The target is a VOC family protein from Jeotgalicoccus: MFKKLQSVMVYVEDVEAAKEFWTKKFDFVVKETIELPEDFKGYDLAPNDYAETSMTLFSKDFIRKYSPEVSLETPSLMFEVENIETLYEESKNKGVEVGELVEIPGTKTFNFQDGQGNYFAVGEPVE

The starting binder is a nanobody, numbered sequentially rather than by an antibody scheme: DVQLQASGGGSVQAGGSLRLSCVASQNVSDFKLLGWYRQVPGSQRERVALIFLGFAFAAGSVEGRFTISRDNAKNSIYLQMNNLKPEDSAVYYCRARLVDSYWGQGTQVTVSS

A model of the two together, with the target as the first chain:
């Protein structure tokens, strides 16, 4: 029986730069540093200390070497946020590449890039 | 509340082997991370080996010598320790984490030259 989605794997070329991006730009917390063979590192990140689902960063080079059958493509992810207008302006001020902030039925949303070719979306429900 | 009971420590001569066991009060498959850590007096607790999302890893200092495993049917995790060295002497702690971490009480390993 499935119980929950524990983690989403995101593969990146530069895992240290990705960790810095998520922690410095969006205040993600590092729940665990994962030491891997040959001095590779992974990071288990979450938006806050109480989130159950995490985003786990691994190096593409590590995956190419140890699990070459695994797709390196990043899944499409949508994060729920609050105060999205403030987040949008702060993201631009921090140099994050963002798309347009738009409103669709029930949601305000924008996309952003992590600087390594991966795109992500955020959304805030509206009344 | 999750309880972890560690056992299997003892005294061995260098080159020997030990197997540590840790029994959990609930299914070990419920946790994102299962691990073994060690601590010598006056030092910070260091990671020795872990299972994260079903994958097993060992620290570089014990790579090739120590193997972590789990047995879901027995709610247990294990650390097989081979080719033990005096620098492996420490108290060994098991850990299970989902959001919060739970720790075993520790089991002493002493390796004599």
């Amino acid at each position: 029986m499935f119980k929950k989605l524990q983690s989403v794997m995101v593969y990146v070329e530069d895992v240290e730069a990705a960790k810095e991006f998520w922690t410095k730009k969006f205040d993600f917390v590092v729940k665990e540093t994962i030491e891997l063979p040959e001095d590779f590192k992974g990071y288990d990140l979450a938006p806050n200390d109480y989130a159950e689902t995490s985003m786990t960063l691994f190096s593409k080079d590590f995956i190419r070497k140890y699990s070459p059958e695994v797709s390196l493509e990043t899944p499409s992810l949508m994060f729920e946020v609050e105060n999205i207008e403030t987040l949008y302006e702060e993201s631009k001020n921090k140099g994050v590449e963002v798309g347009e902030l738009v409103e669709i039925p029930g949601t305000k949303t924008f996309n952003f890039q992590d600087g390594q070719g991966n795109y992500f979306a955020v959304g805030e429900p509206v009344e | 509340d999750v309880q972890l009971q560690a056992s299997g420590g003892g005294s061995v001569q260098a080159g020997g082997s030990l197997r540590l066991s840790c029994v959990a009060s609930q299914n070990v498959s419920d946790f994102k991370l299962l691990g073994w850590y060690r601590q010598v007096p006056g030092s910070q607790r260091e990671r020795v080996a872990l299972i994260f999302l079903g994958f097993a890893f060992a620290a570089g200092s014990v790579e090739g010598r120590f193997t972590i495993s789990r047995d879901n049917a027995k709610n247990s995790i294990y650390l097989q320790m081979n080719n033990l060295k005096p620098e492996d002497s420490a108290v060994y702690y098991c850990r299970a984490r989902l959001v919060d971490s739970y720790w075993g009480q520790g089991t002493q390993v002493t390796v004599s030259s």

The site lies mostly on the target's strands and loops. The binder's CDR2 rests F52, L53 and F57 against a largely nonpolar surface that includes target M9, I34, L36 and P37. Binder R47, R95 and R97 form salt bridges with target E32, while CDR1 and CDR3 reach the target loops around K4, Q6 and E52. All structures and effects on binding described here come from computation, not experiment.

What happens with S29->L in CDR1 and V99->R in CDR3? Predicted binding is reduced. Binder S29 only grazes target Q6, whereas V99 sits against target Y50 and E52. A long, charged arginine may fit poorly in valine's place, but the variant has no reliable pose and either mutation could be responsible. The starting design stays.

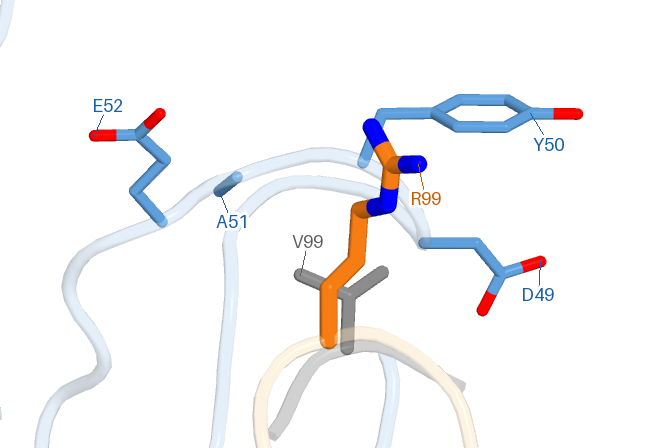
Binder V99->R beside target Y50 and E52, with the old side chain gray, the new one orange and target residues blue. In every panel, a dashed line is a polar contact in that particular model; only those that persist from model to model count as bonds in the text.

How do D30->Y in CDR1 and F57->M in CDR2 fare? Predicted binding is essentially unchanged. The binder gives up D30's salt bridge to target K3, but Y30 touches target K4 and makes a backbone hydrogen bond to Q6. Methionine keeps F57's contact with target I34 and L36, though not P37. Gains and losses may cancel, and neither mutation is kept.

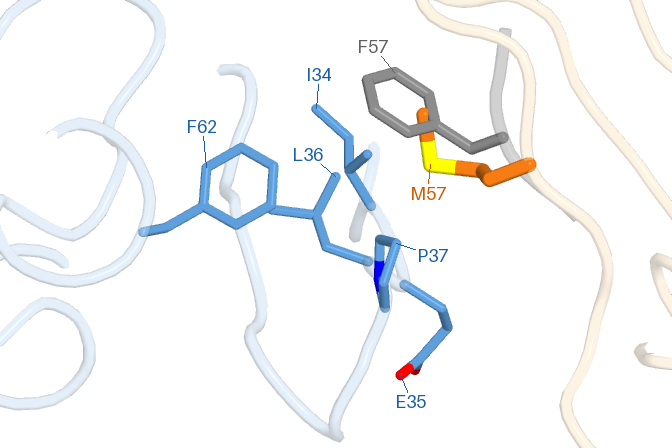
Binder F57->M near target I34, L36 and P37.

What does F52->W do in CDR2? The variant ranks lower. The phenylalanine lies against target I34, D44 and T56. Tryptophan is also aromatic but bulkier, so shape may matter here, although its contacts cannot be modelled with confidence.

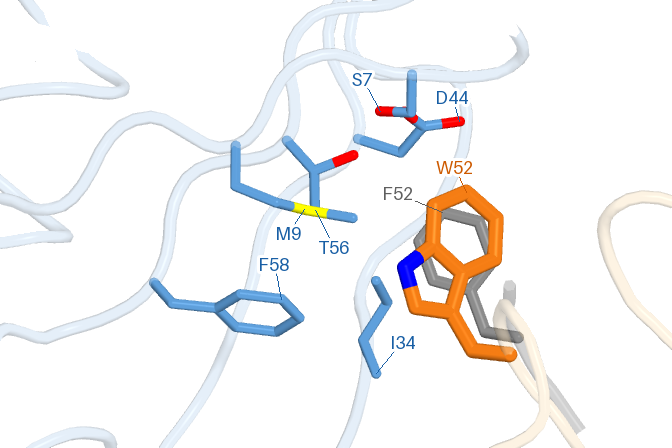
Binder F52->W among target I34, D44, T56 and F58.

And L53->S in CDR2 with V99->M? This pair is inferior by the score. Small, polar serine probably cannot cover target S7 and M9 as leucine does, and methionine may fit target Y50 and E52 less neatly than valine. With the pose uncertain, both remain guesses.

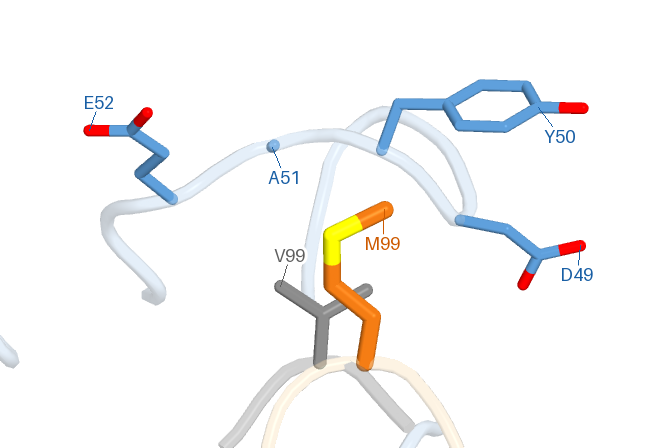
Binder V99->M beside the target loop from D49 to E52.

What if K32->R in CDR1, F52->P and R95->K in CDR3 come together? Predicted binding is greatly reduced, and no dependable pose emerges. Binder K32 hydrogen bonds to target S54 and the backbone of Q6 and E52, while R95 pairs with target E32. Preserving charge need not preserve such geometry. Proline also removes F52's ring and restricts the backbone, so any of these mutations could contribute.

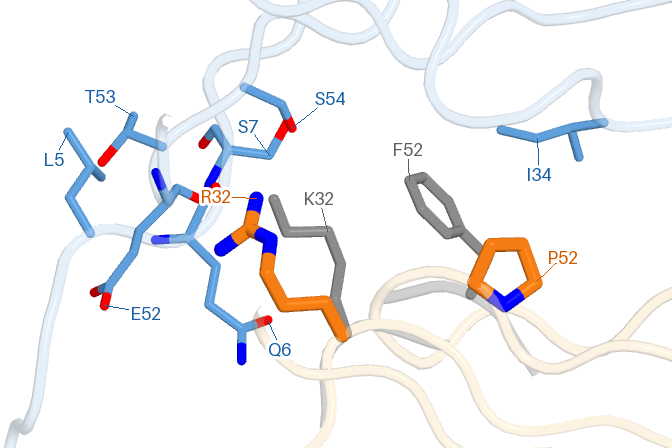
Binder K32->R and F52->P, overlaid on the earlier pose, with target Q6, I34, E52 and S54.

Where does a variant with D30->I, F52->L and, in CDR3, L98->G rank? It ranks lower than the start, still the best design so far. Isoleucine cannot form D30's salt bridge to target K3, leucine lacks F52's flat ring, and glycine has no side chain to lay against target K4. Each loss is plausible, but the new contacts are unresolved.

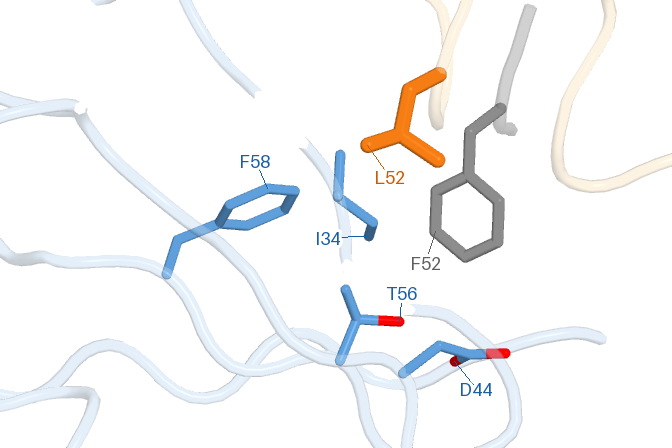
Binder F52->L with target I34, D44, T56 and F58.

What about F55->Y and F57->E in CDR2, together with L98->Y? Predicted binding is improved. Where leucine meets only target K4, Y98 also reaches Q6 and E52, polar neighbours that could suit a ring bearing a hydroxyl. Binder position 55 has no lasting contact before or after, and E57 merely brushes target E35, L36 and P37. Y98 is the likeliest contributor, though it is not isolated. All three mutations carry forward.

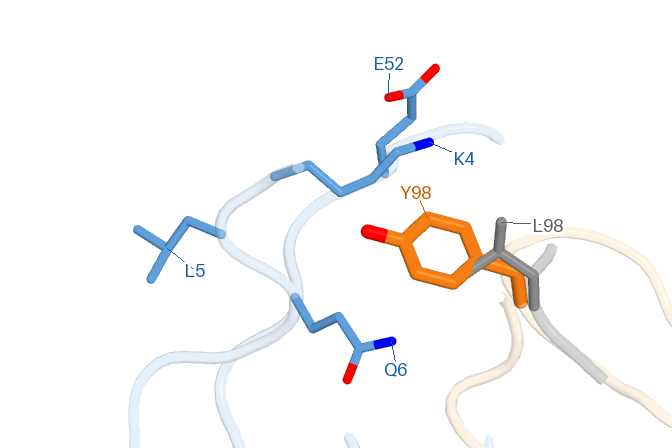
Binder L98->Y beside target K4, Q6 and E52.

How does this design respond to Y55->V and Y98->F? The variant ranks far lower and cannot be placed reliably. Phenylalanine removes the hydroxyl from the ring lying against target K4, Q6 and E52, which may matter among polar groups. Binder Y55 has no persistent contact, but valine there could alter the shape of CDR2.

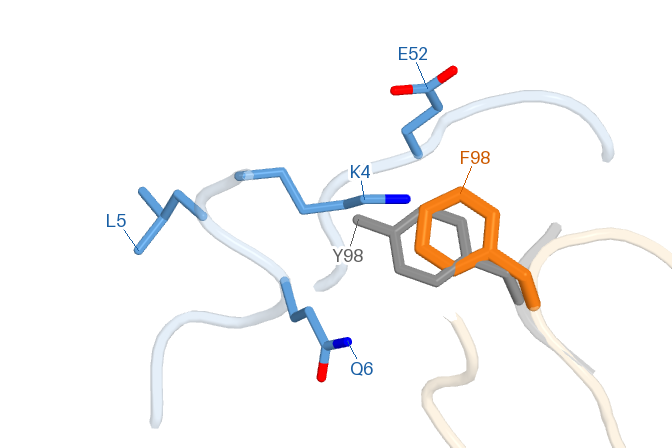
Binder Y98->F beside target K4, Q6 and E52.

What follows from R95->E alone? Predicted binding is sharply reduced. The arginine forms a salt bridge with target E32, and glutamate would put a negative charge in its place. No trustworthy pose is available, but attraction turning into repulsion is a natural inference.

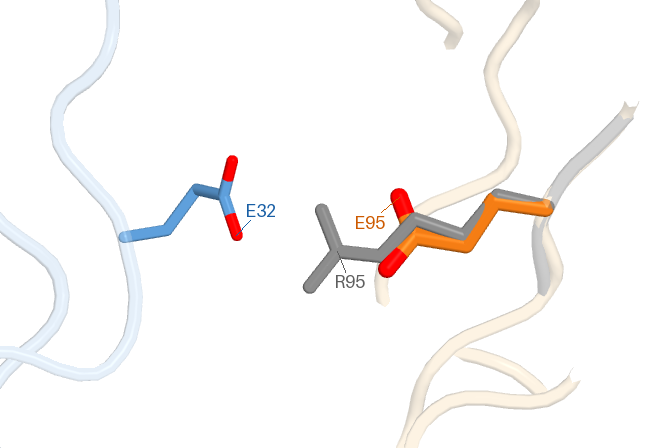
Binder R95->E, overlaid on the earlier pose, with target E32.

And Y98->R by itself? It is inferior by the score to the best design so far. Arginine might pair with target E52, but it gives up the ring resting on target K4, Q6 and E52 and could be repelled by that lysine. Its actual placement is uncertain.

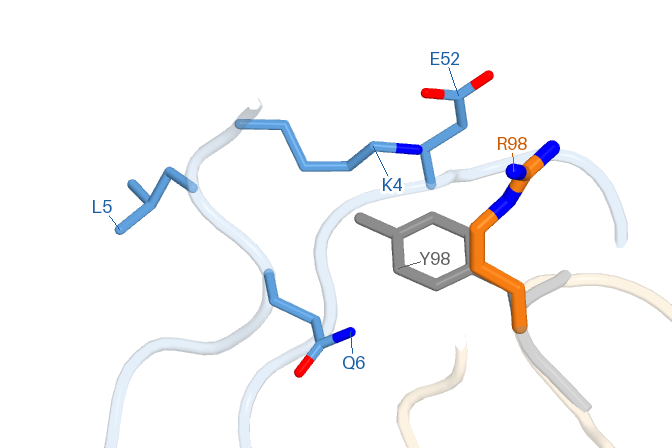
Binder Y98->R near target K4, Q6 and E52.

What is the effect of E57->Y? The ranking is about the same, so E57 stays. Tyrosine settles against target I34 and L36, whereas glutamate only skims that strand. The added contact brings no evident benefit, which, alongside the earlier methionine, suggests a tolerant position.

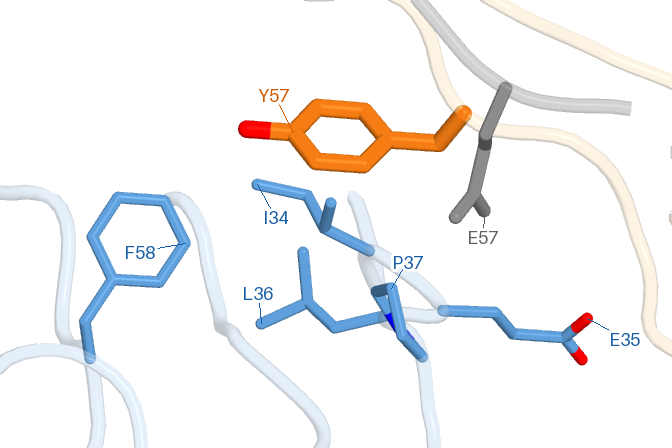
Binder E57->Y along target I34, E35, L36 and P37.

How does L50->F in CDR2 compare? It ranks higher and becomes the best design so far. Leucine makes no sustained contact, while the larger ring reaches target I34 and E35, plausibly filling spare room at the interface. Elsewhere, binder framework residue R47 gains a salt bridge to target E35, and binder L53 loses touch with target M9.

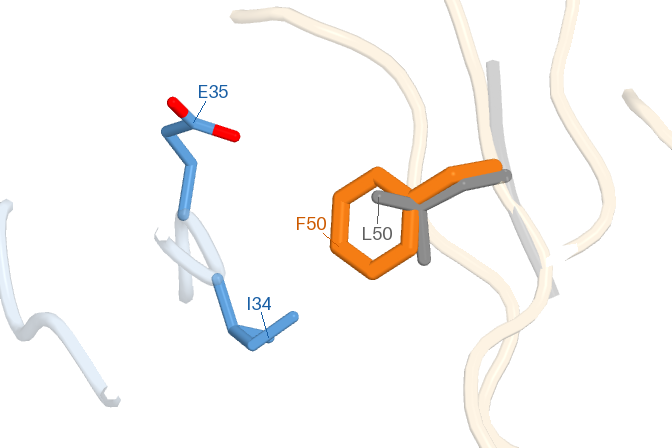
Binder L50->F next to target I34 and E35.

What happens when F52->V accompanies Y98->F? The variant is far inferior by the score, with no clear pose. Valine is probably too short to span target I34, D44 and T56, and the ring beside target K4 and E52 again loses its hydroxyl. Both variants containing Y98->F fall steeply, but each has another mutation that could explain it.

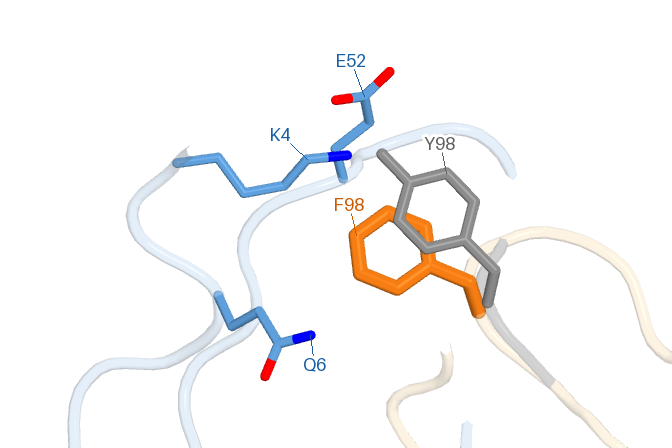
Binder Y98->F, overlaid on the earlier pose, with target K4, Q6 and E52.

What of K32->S with the CDR3 mutations R97->L and Y98->D? Predicted binding is much reduced. Serine likely falls short of lysine's hydrogen bond partners, leucine cannot replace R97's salt bridges to target E32 and D44, and aspartate would bring like charge toward target E52. The new arrangement is unresolved, and these effects cannot be separated.

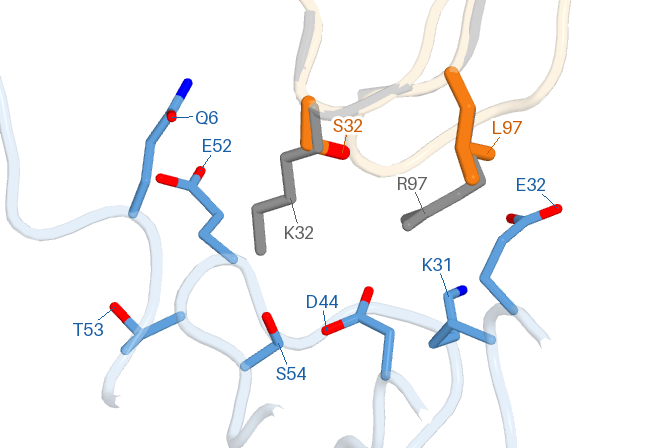
Binder K32->S and R97->L, overlaid on the earlier pose, with target Q6, E32, D44 and S54.

How do F50->L, R97->Y and Y98->G fare together? They rank far lower, without a convincing pose. Tyrosine removes R97's positive charge from beside target K31, but also its salt bridges to target E32 and D44. The other mutations strip away the rings touching target I34 and E35, and K4 and E52. Together these losses probably outweigh any relief from repulsion.

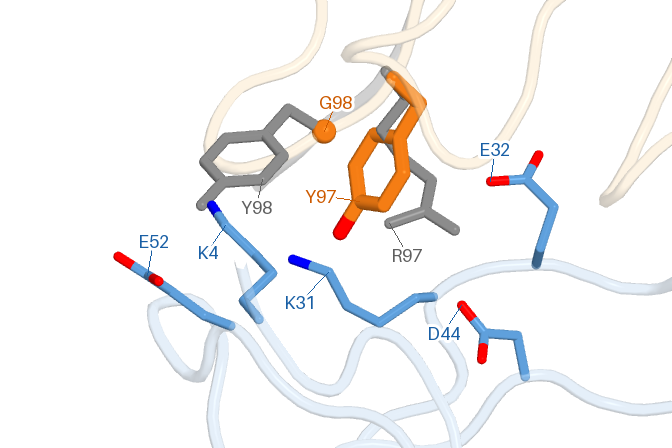
Binder R97->Y and Y98->G, overlaid on the earlier pose, with target K4, K31, E32, D44 and E52.

What do L53->Y and G54->I do in CDR2? The variant is superior by the score, and both are kept. Binder L53 by now leans on target Q6, whereas tyrosine lies against target S7 and M9 and hydrogen bonds to S7, suiting a partly polar patch. Binder I54 has no stable contact, yet neighbouring Y55 now meets target F58 and F62. The loop may have shifted, and either mutation could contribute.

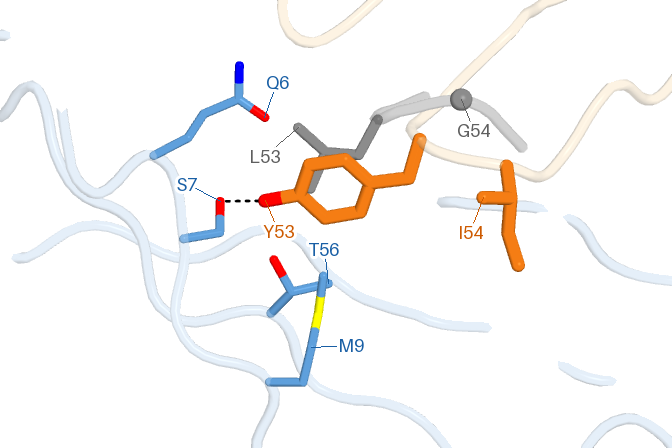
Binder L53->Y and G54->I near target Q6, S7, M9 and T56.

That variant is the best overall, carrying L50->F, L53->Y, G54->I, F55->Y, F57->E and L98->Y. It ranks far higher than the start, with moderate confidence in its predicted interface.

Its sequence is: DVQLQASGGGSVQAGGSLRLSCVASQNVSDFKLLGWYRQVPGSQRERVAFIFYIYAEAAGSVEGRFTISRDNAKNSIYLQMNNLKPEDSAVYYCRARYVDSYWGQGTQVTVSS

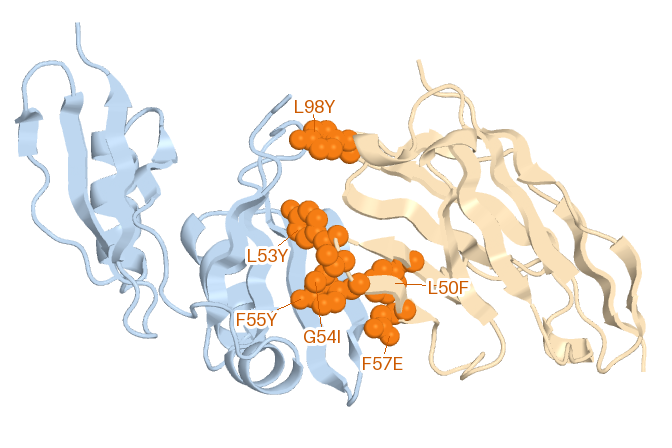
The final complex, with the target pale blue, the binder pale orange and side chains that differ from the start as orange spheres.

So what does this target want from a binder? The predictions favor positive charge facing its acidic strand residues: binder R47, R95 and R97 around target E32, with R47 also reaching target E35 and R97 target D44. They favor an aromatic CDR2, with F50 and F52 over target I34, Y53 at target S7 and M9, and Y55 against target L36, F58 and F62. At the target's loops, they favor keeping binder K32 for its hydrogen bonds, a compact V99, and Y98, which in the final model also hydrogen bonds to the backbone of target E52.

Binder position 57 appears to accept varied side chains. Single mutations argue against glutamate at binder position 95, tryptophan at 52 and arginine at 98. Less directly, combined mutations argue against shrinking binder F52, removing R97's charge or dropping Y98's hydroxyl.